How does a small helical protein grip a loop that offers so few side chains? This site on the target, a PTS EIIB type-2 domain-containing protein from the Terrabacteria group, combines a glycine-rich loop with a tyrosine, several methionines and a few charged residues. A binder has to accommodate polar backbone and greasy surface side by side.

Target sequence: MKKPKIQTVCGYGCGSSLMLRMNVETIAKQHNVEIEAFCGDVATCCANDCDVIFISKELAQRIEGRAKVPIVVFNNFMNKQEVEEKTLTYFETLK

Starting minibinder, 82 residues: SSISDKEIVDIQYKEIKAMIEAAFEIIERRPSEKSEEFRRELRKLAKELKEAKARPPDEETIEELKRLNRKVGELYKRVMAQ

In silico complex, binder last:
């Protein structure tokens, strides 16, 4: 399995994108998946080098049509079940 | 289409509130000697969030909510690490 570079984008502050990043890193560790994760800003995220953008529903339309990589959209980034399901689904696409 | 300042503030509010609520839930599940300290810090940040939301949705409010987002994220990280 490749080592994906995952950019997390939530809100207009680094705290919320950090929390999504931390949850994704926890899930990757629990499933023995190597990842690289970093926080991005909605204004610049499409220009950053990454394999996938993990983004909140409220901001996904902001980057609609501009993203050059797949996006994974989260309704509630604090919902552990949602984050786990969508993160693992993404990992399956790497196999 | 462009996103308005009001829409940005609404997104910021929702996300910060969700982080605060998640932190409170963790403290409730995992009581420790630091629990009351964390509750006090969270209540202060929740009050700041309510006050910021009540202000006009302008660039100054957006910048204040960015600072608050960082503070809550840092506190959440501390709560998780206990």
């Amino acid at each position: 399995m490749k080592k994906p570079k995952i950019q997390t984008v939530c809100g207009y502050g680094c705290g919320s994108s950090l929390m999504l990043r931390m949850n994704v890193e926890t899930i990757a560790k629990q499933h023995n998946v190597e990842i690289e994760a970093f926080c991005g800003d909605v204004a610049t995220c499409c220009a950053n080098d990454c394999d996938v953008i993990f983004i909140s529903k409220e901001l996904a339309q902001r980057i609609e049509g501009r993203a050059k990589v797949p996006i994974v959209v989260f309704n509630n980034f604090m919902n552990k079940q949602e984050v786990e399901e969508k993160t693992l689904t993404y990992f399956e696409t790497l196999k | 289409s462009s996103i308005s300042d009001k829409e940005i503030v609404d997104i910021q509010y929702k996300e910060i509130k969700a982080m605060i609520e998640a932190a409170f839930e963790i403290i409730e599940r995992r009581p420790s000697e630091k629990s009351e300290e964390f509750r006090r810090e969270l209540r202060k940040l929740a009050k700041e969030l309510k006050e910021a939301k009540a202000r006009p949705p302008d660039e100054e409010t957006i910048e204040e909510l960015k600072r608050l987002n960082r503070k809550v994220g840092e506190l959440y990280k501390r709560v998780m690490a206990q």

All structures and substitution effects here were inferred from computational predictions, not measured. Each variant was built on the best design so far, the incumbent, and compared with it.

## Variant 1: S1→Q + K66→W

In the S1→Q + K66→W variant, predicted recognition of the target was poorer than in the starting design. The substitutions altered the binder's N-terminus and put a bulky aromatic on helix 3. Neither design could be placed reliably on the target, so contacts offered no explanation.

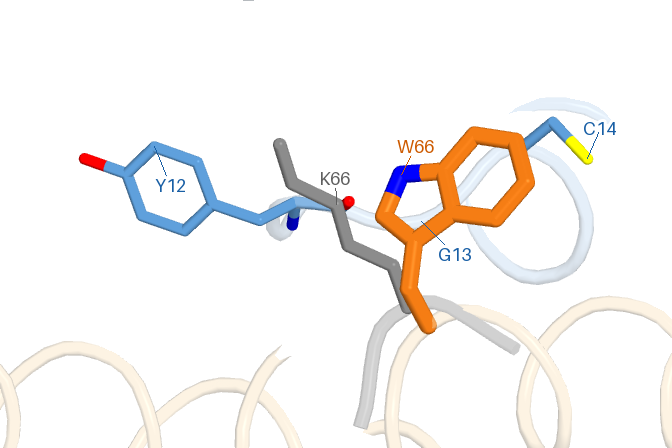
K66→W near target Y12, G13 and C14, with the old side chain gray, the new one orange and target residues blue. Dashes in these pictures mark polar contacts in a single prediction; only those that persist from model to model count as bonds in the text.

## Variant 2: N69→H

The modelled interaction between the target and the N69→H variant suffered. A small amide on helix 3 became a larger ring with different hydrogen-bonding geometry, and the binder's placement stayed uncertain.

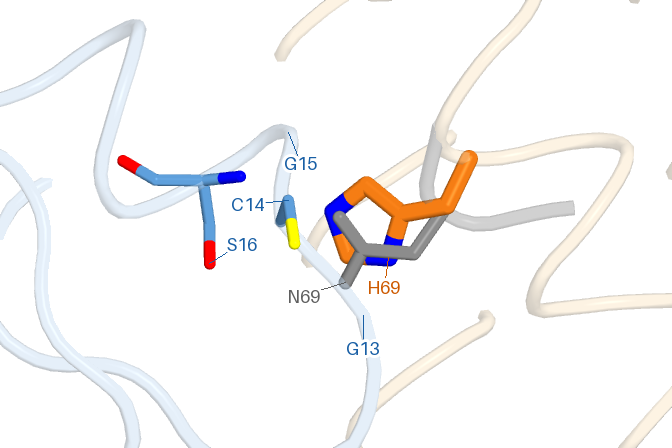
N69→H beside target G13, C14, G15 and S16.

## Variant 3: I11→Q + M19→K

In the presence of I11→Q + M19→K, predicted binding appeared diminished. Two hydrophobic side chains on helix 1 became polar, which may have cost useful nonpolar surface, though no dependable complex was available to check.

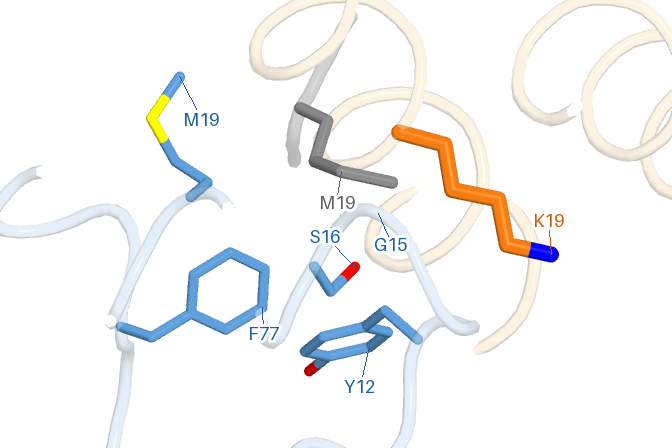
Binder M19→K with target G15, S16, M19 and F77.

## Variant 4: Y76→F

With Y76→F, the binder's computed hold on the target was essentially unchanged. Removing the hydroxyl from this helix 3 ring left the docking unresolved, and tyrosine stayed.

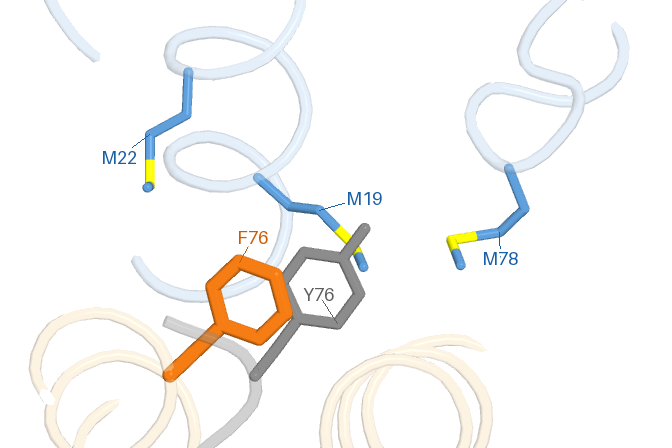
Y76→F near target M19, M22 and M78.

## Variant 5: Q12→T + M19→Y

In the Q12→T + M19→Y variant, recognition was predicted to be poorer than in the incumbent. Helix 1 received a β-branched residue and a rigid aromatic together. Without a trustworthy structure, neither could be singled out.

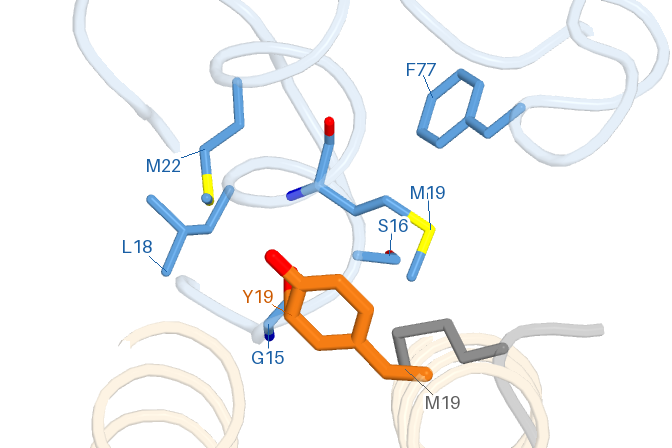
Binder M19→Y with target L18, M19, M22 and F77.

## Variant 6: M19→H + N69→R

The predicted interaction between the target and the M19→H + N69→R variant suffered. Helix 1 lost a flexible hydrophobic side chain while helix 3 gained a long cation, but the geometry was too uncertain to say which mattered.

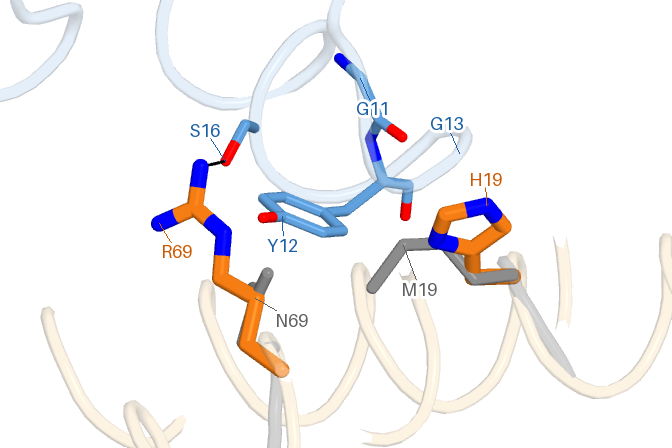
M19→H + N69→R near target G11, Y12, G13 and S16, with the old binder laid onto the new pose.

## Variant 7: E15→L + N69→D

In the presence of E15→L + N69→D, modelled binding appeared unaffected. Taking a negative charge off helix 1 and adding one to helix 3 produced no settled binding mode, and neither substitution was kept.

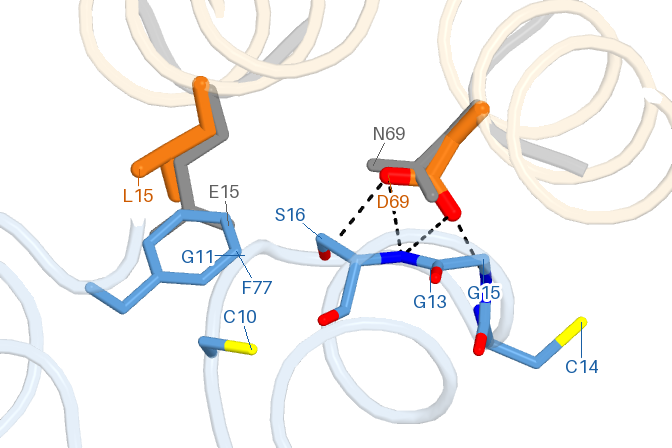
E15→L + N69→D around target C10, G11, G13, S16 and F77.

## Variant 8: Y76→I

With Y76→I, the expected hold on the target stayed about the same. Like phenylalanine, isoleucine left the binder without a clear placement, so the tie said little about what a well-formed interface would need here.

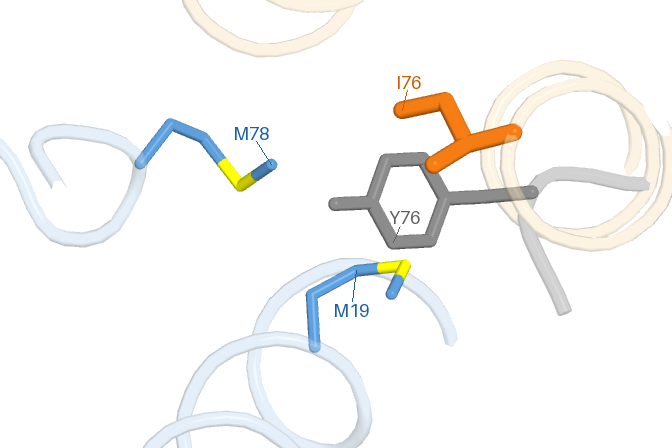
Y76→I beside target M19 and M78.

## Variant 9: A18→L

In the A18→L variant, predicted recognition improved over the starting design. The binder now took up a well-defined position, with L18 on helix 1 resting against target N76. Leucine probably reached a surface that alanine's methyl group could not. This variant became the incumbent.

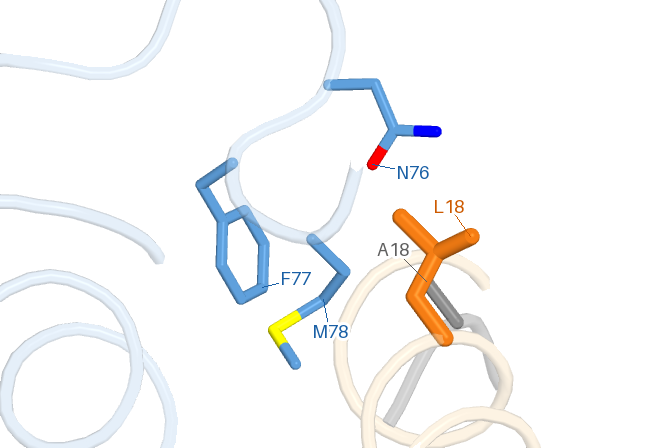
A18→L with target N76, F77 and M78.

## Variant 10: I8→M + E15→N

The computed interaction between the target and the I8→M + E15→N variant was largely unaffected. On helix 1, methionine lay against target Y12 just as isoleucine had. Binder E15 had hydrogen-bonded to target S16 and the G11 backbone, but sat close to the like-charged target E58.

Asparagine removed that repulsion and bonded to the target's C10 backbone instead, while binder I11 and Q12 lost touch with Y12. Gains and losses may have cancelled, and the incumbent stood.

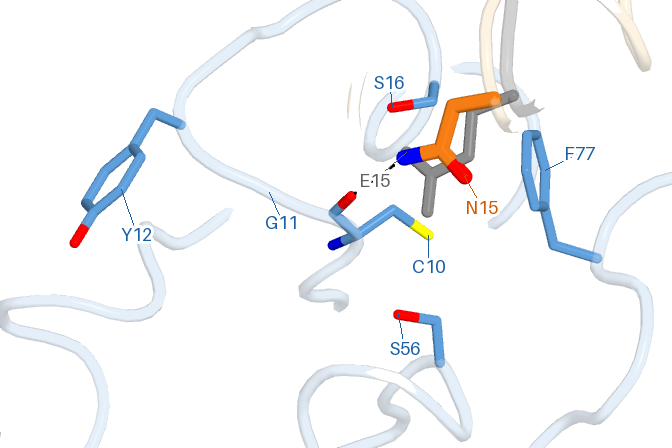
E15→N among target C10, G11, S16 and F77.

## Variant 11: I11→N + E15→D

In the presence of I11→N + E15→D, predicted binding appeared diminished, and the defined binding mode was lost. Binder I11 had packed against target Y12 and E58, a job less suited to polar asparagine. Aspartate kept glutamate's charge with less reach for its hydrogen bonds. Either change could have been responsible.

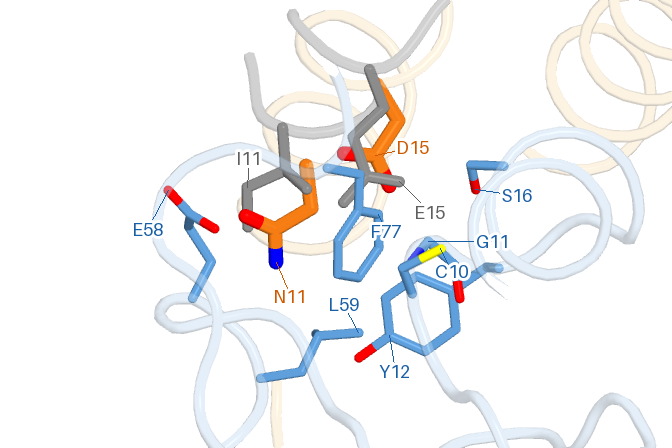
I11→N + E15→D near target G11, Y12, S16 and E58.

## Variant 12: E15→H + R29→E

With E15→H + R29→E, the binder's predicted hold tightened greatly. Both helix 1 positions had faced like charges: E15 near target E58, and R29 near target K80. Histidine kept the hydrogen bond to the target's G11 backbone and the packing against F77, and added a hydrogen bond to E58. E29 formed a salt bridge with K80.

Binder N69 and Y76 also gained hydrogen bonds, to the G11 backbone and target N23 respectively. Turning two repulsions into attractions plausibly explained the gain, though the credit could not be divided. Both substitutions were carried forward.

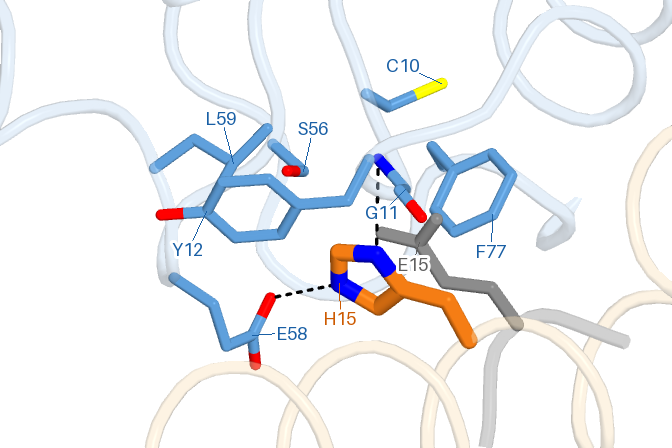
E15→H among target G11, E58 and F77.

## Variant 13: Q12→M

In the Q12→M variant, computed recognition was far poorer than in the incumbent. Binder Q12 had leaned on target Y12, and with methionine the complex no longer had a reliable arrangement. The polar amide may have mattered beside the loop, but that contact alone did not explain so large a drop.

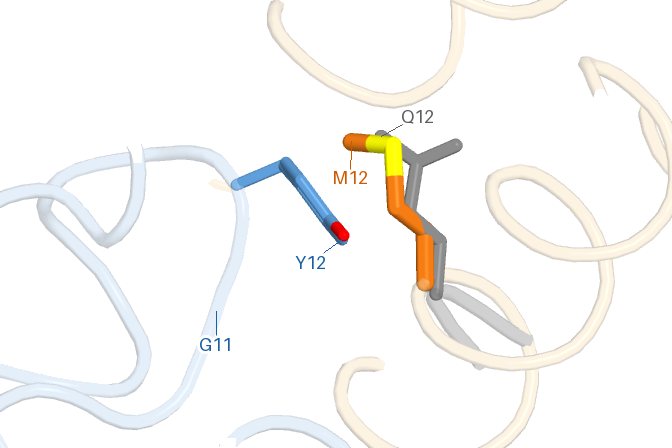
Q12→M beside target G11 and Y12.

## Variant 14: N69→H + Y76→H

The modelled interaction between the target and the N69→H + Y76→H variant suffered badly. Binder N69 had hydrogen-bonded to the backbones of target G11, G15 and S16, as well as the S16 side chain. Histidine kept only the bonds to S16.

At binder position 76, histidine still touched target M19 but traded M22 for M78 and lost the bond to N23. A poorer fit to the loop, to the methionines or to both was the likely cost.

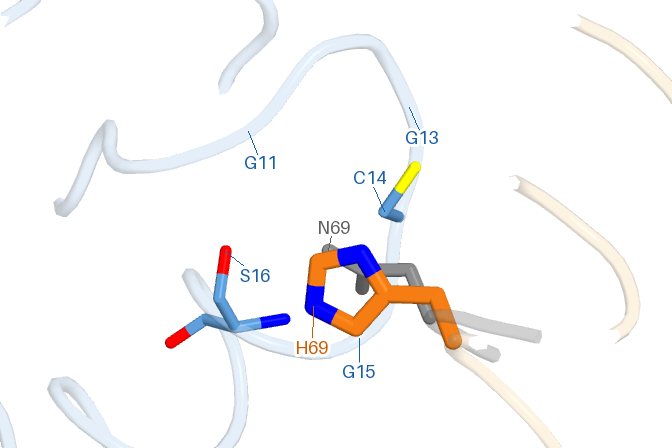
N69→H against target G11, G13, C14, G15 and S16.

## Variant 15: I11→V

In the presence of I11→V, predicted binding appeared sharply diminished. Valine, one carbon smaller, touched the same target residues: Y12, E58 and L59. Nearby, however, binder H15 exchanged its bond to target G11 for bonds to C10 and S56. Isoleucine's extra bulk may have helped seat helix 1, although the local contacts did not account for the size of the loss.

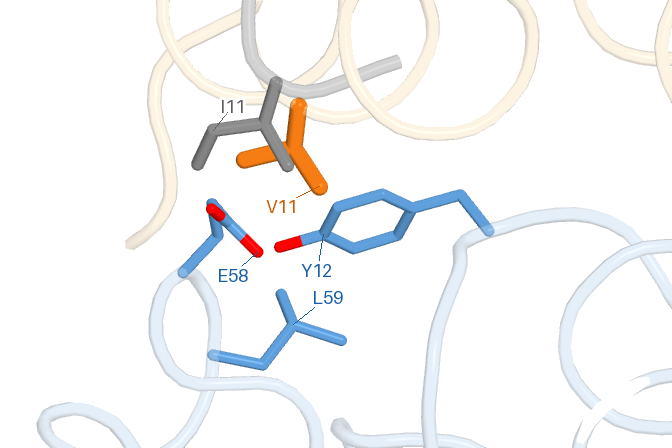
I11→V with target Y12, E58 and L59.

## Variant 16: G73→E + K77→R

With G73→E + K77→R, the computed hold loosened markedly. On helix 3, G73 had only grazed target G15, L18 and M19. Glutamate reached the target's S17 backbone with a hydrogen bond, while arginine merely brushed target M22, where lysine had packed.

Binder Q12 and M19 also lost contacts with the target. A long side chain in place of glycine may have displaced the binder, but the pair was not tested separately.

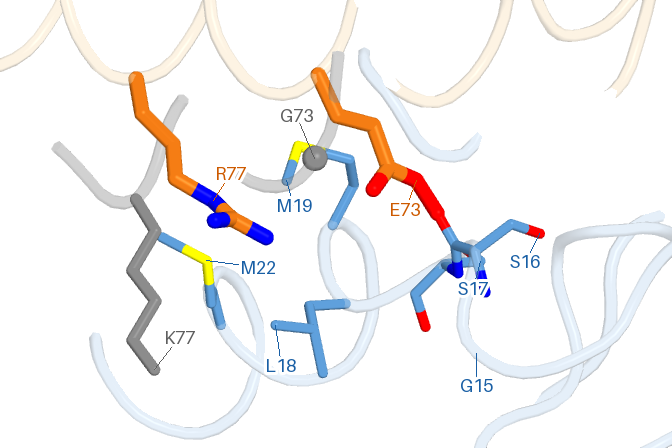
G73→E + K77→R near target S17, L18, M19 and M22.

## Variant 17: A22→Y + I26→T

In the A22→Y + I26→T variant, predicted recognition improved over the incumbent. On helix 1, A22 had reached only target M78. Tyrosine kept that contact, extended to target K80 and N23, and hydrogen-bonded to N23.

I26 had scarcely met K80, and threonine made no lasting contact. The contacts pointed to tyrosine, whose ring and hydroxyl suit a mixed surface, though no variant isolated it. Both substitutions were kept.

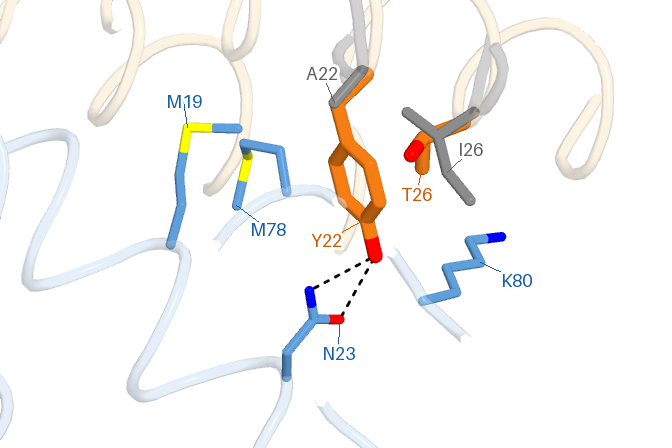
A22→Y + I26→T with target M19, N23, M78 and K80.

## Variant 18: H15→Q

The interaction between the target and the H15→Q variant was predicted to suffer. Glutamine stayed against target F77 and bonded to S56 and the C10 backbone, but gave up histidine's bonds to G11 and E58. Binder N69 lost its G11 bond too. The choice of hydrogen-bond partner seemed to matter, beyond simply having one.

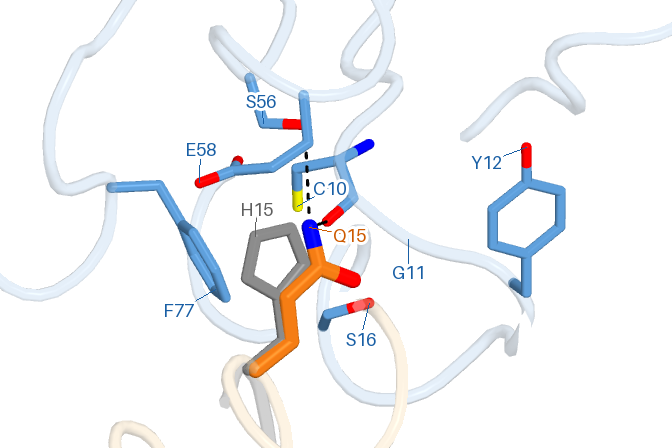
H15→Q among target C10, G11, S56, E58 and F77.

## Variant 19: Y76→L

In the presence of Y76→L, modelled binding appeared greatly diminished. Tyrosine had lain across target M19 and M22. Leucine touched M19 and M78 instead, while binder Y22 lost target N23 and binder L18 lost M78. The ring probably helped position the assembled interface, a role that could have been hidden when isoleucine was tolerated in the poorly docked starting design.

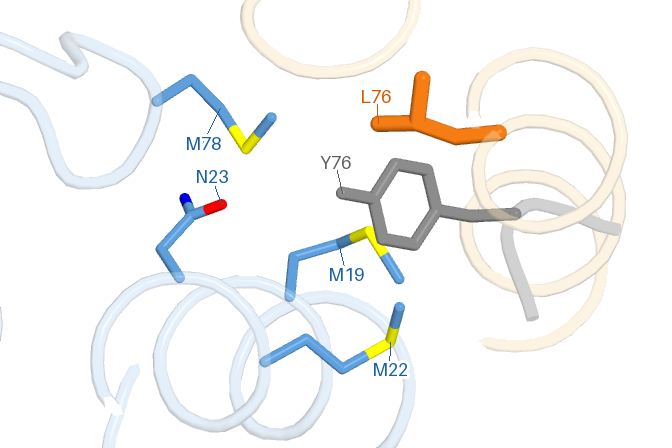
Y76→L near target M19, M22, N23 and M78.

## What the target wants

The best design carried E15→H + A18→L + A22→Y + I26→T + R29→E. It ranked far above the start and had a confidently predicted interface.

Final sequence: SSISDKEIVDIQYKHIKLMIEYAFETIEERPSEKSEEFRRELRKLAKELKEAKARPPDEETIEELKRLNRKVGELYKRVMAQ

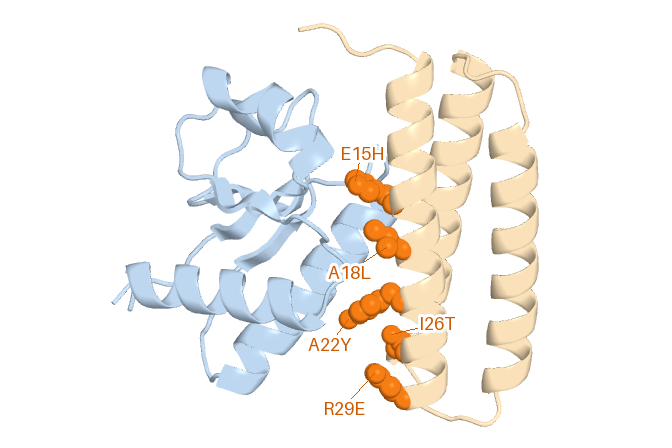
The final complex, with the target pale blue, the binder pale orange and side chains that differ from the start as orange spheres.

At the target's glycine-rich loop, the predictions favor precisely fitted polar groups: histidine at binder position 15, linking the G11 backbone to E58, and asparagine at 69, bonding to G11, G15 and S16. Binder I8, I11 and Q12 surround target Y12.

Around the target's methionines, they favor substantial hydrophobic and aromatic side chains. That means leucine at binder position 18 against N76 and M78, methionine at 19 against M19, F77 and M78, tyrosine at 22 reaching N23, and tyrosine at 76 covering M19 and M22. Charges are best complementary, with binder K14 facing target E58 and binder E29 facing target K80.

The predictions argue against like charges beside those two target residues, trimming binder I11, replacing Q12 with methionine or Y76 with leucine, and possibly crowding position 73. Even a conservative substitution can carry a large predicted cost here, and a new hydrogen bond is worth judging alongside whatever it disturbs elsewhere.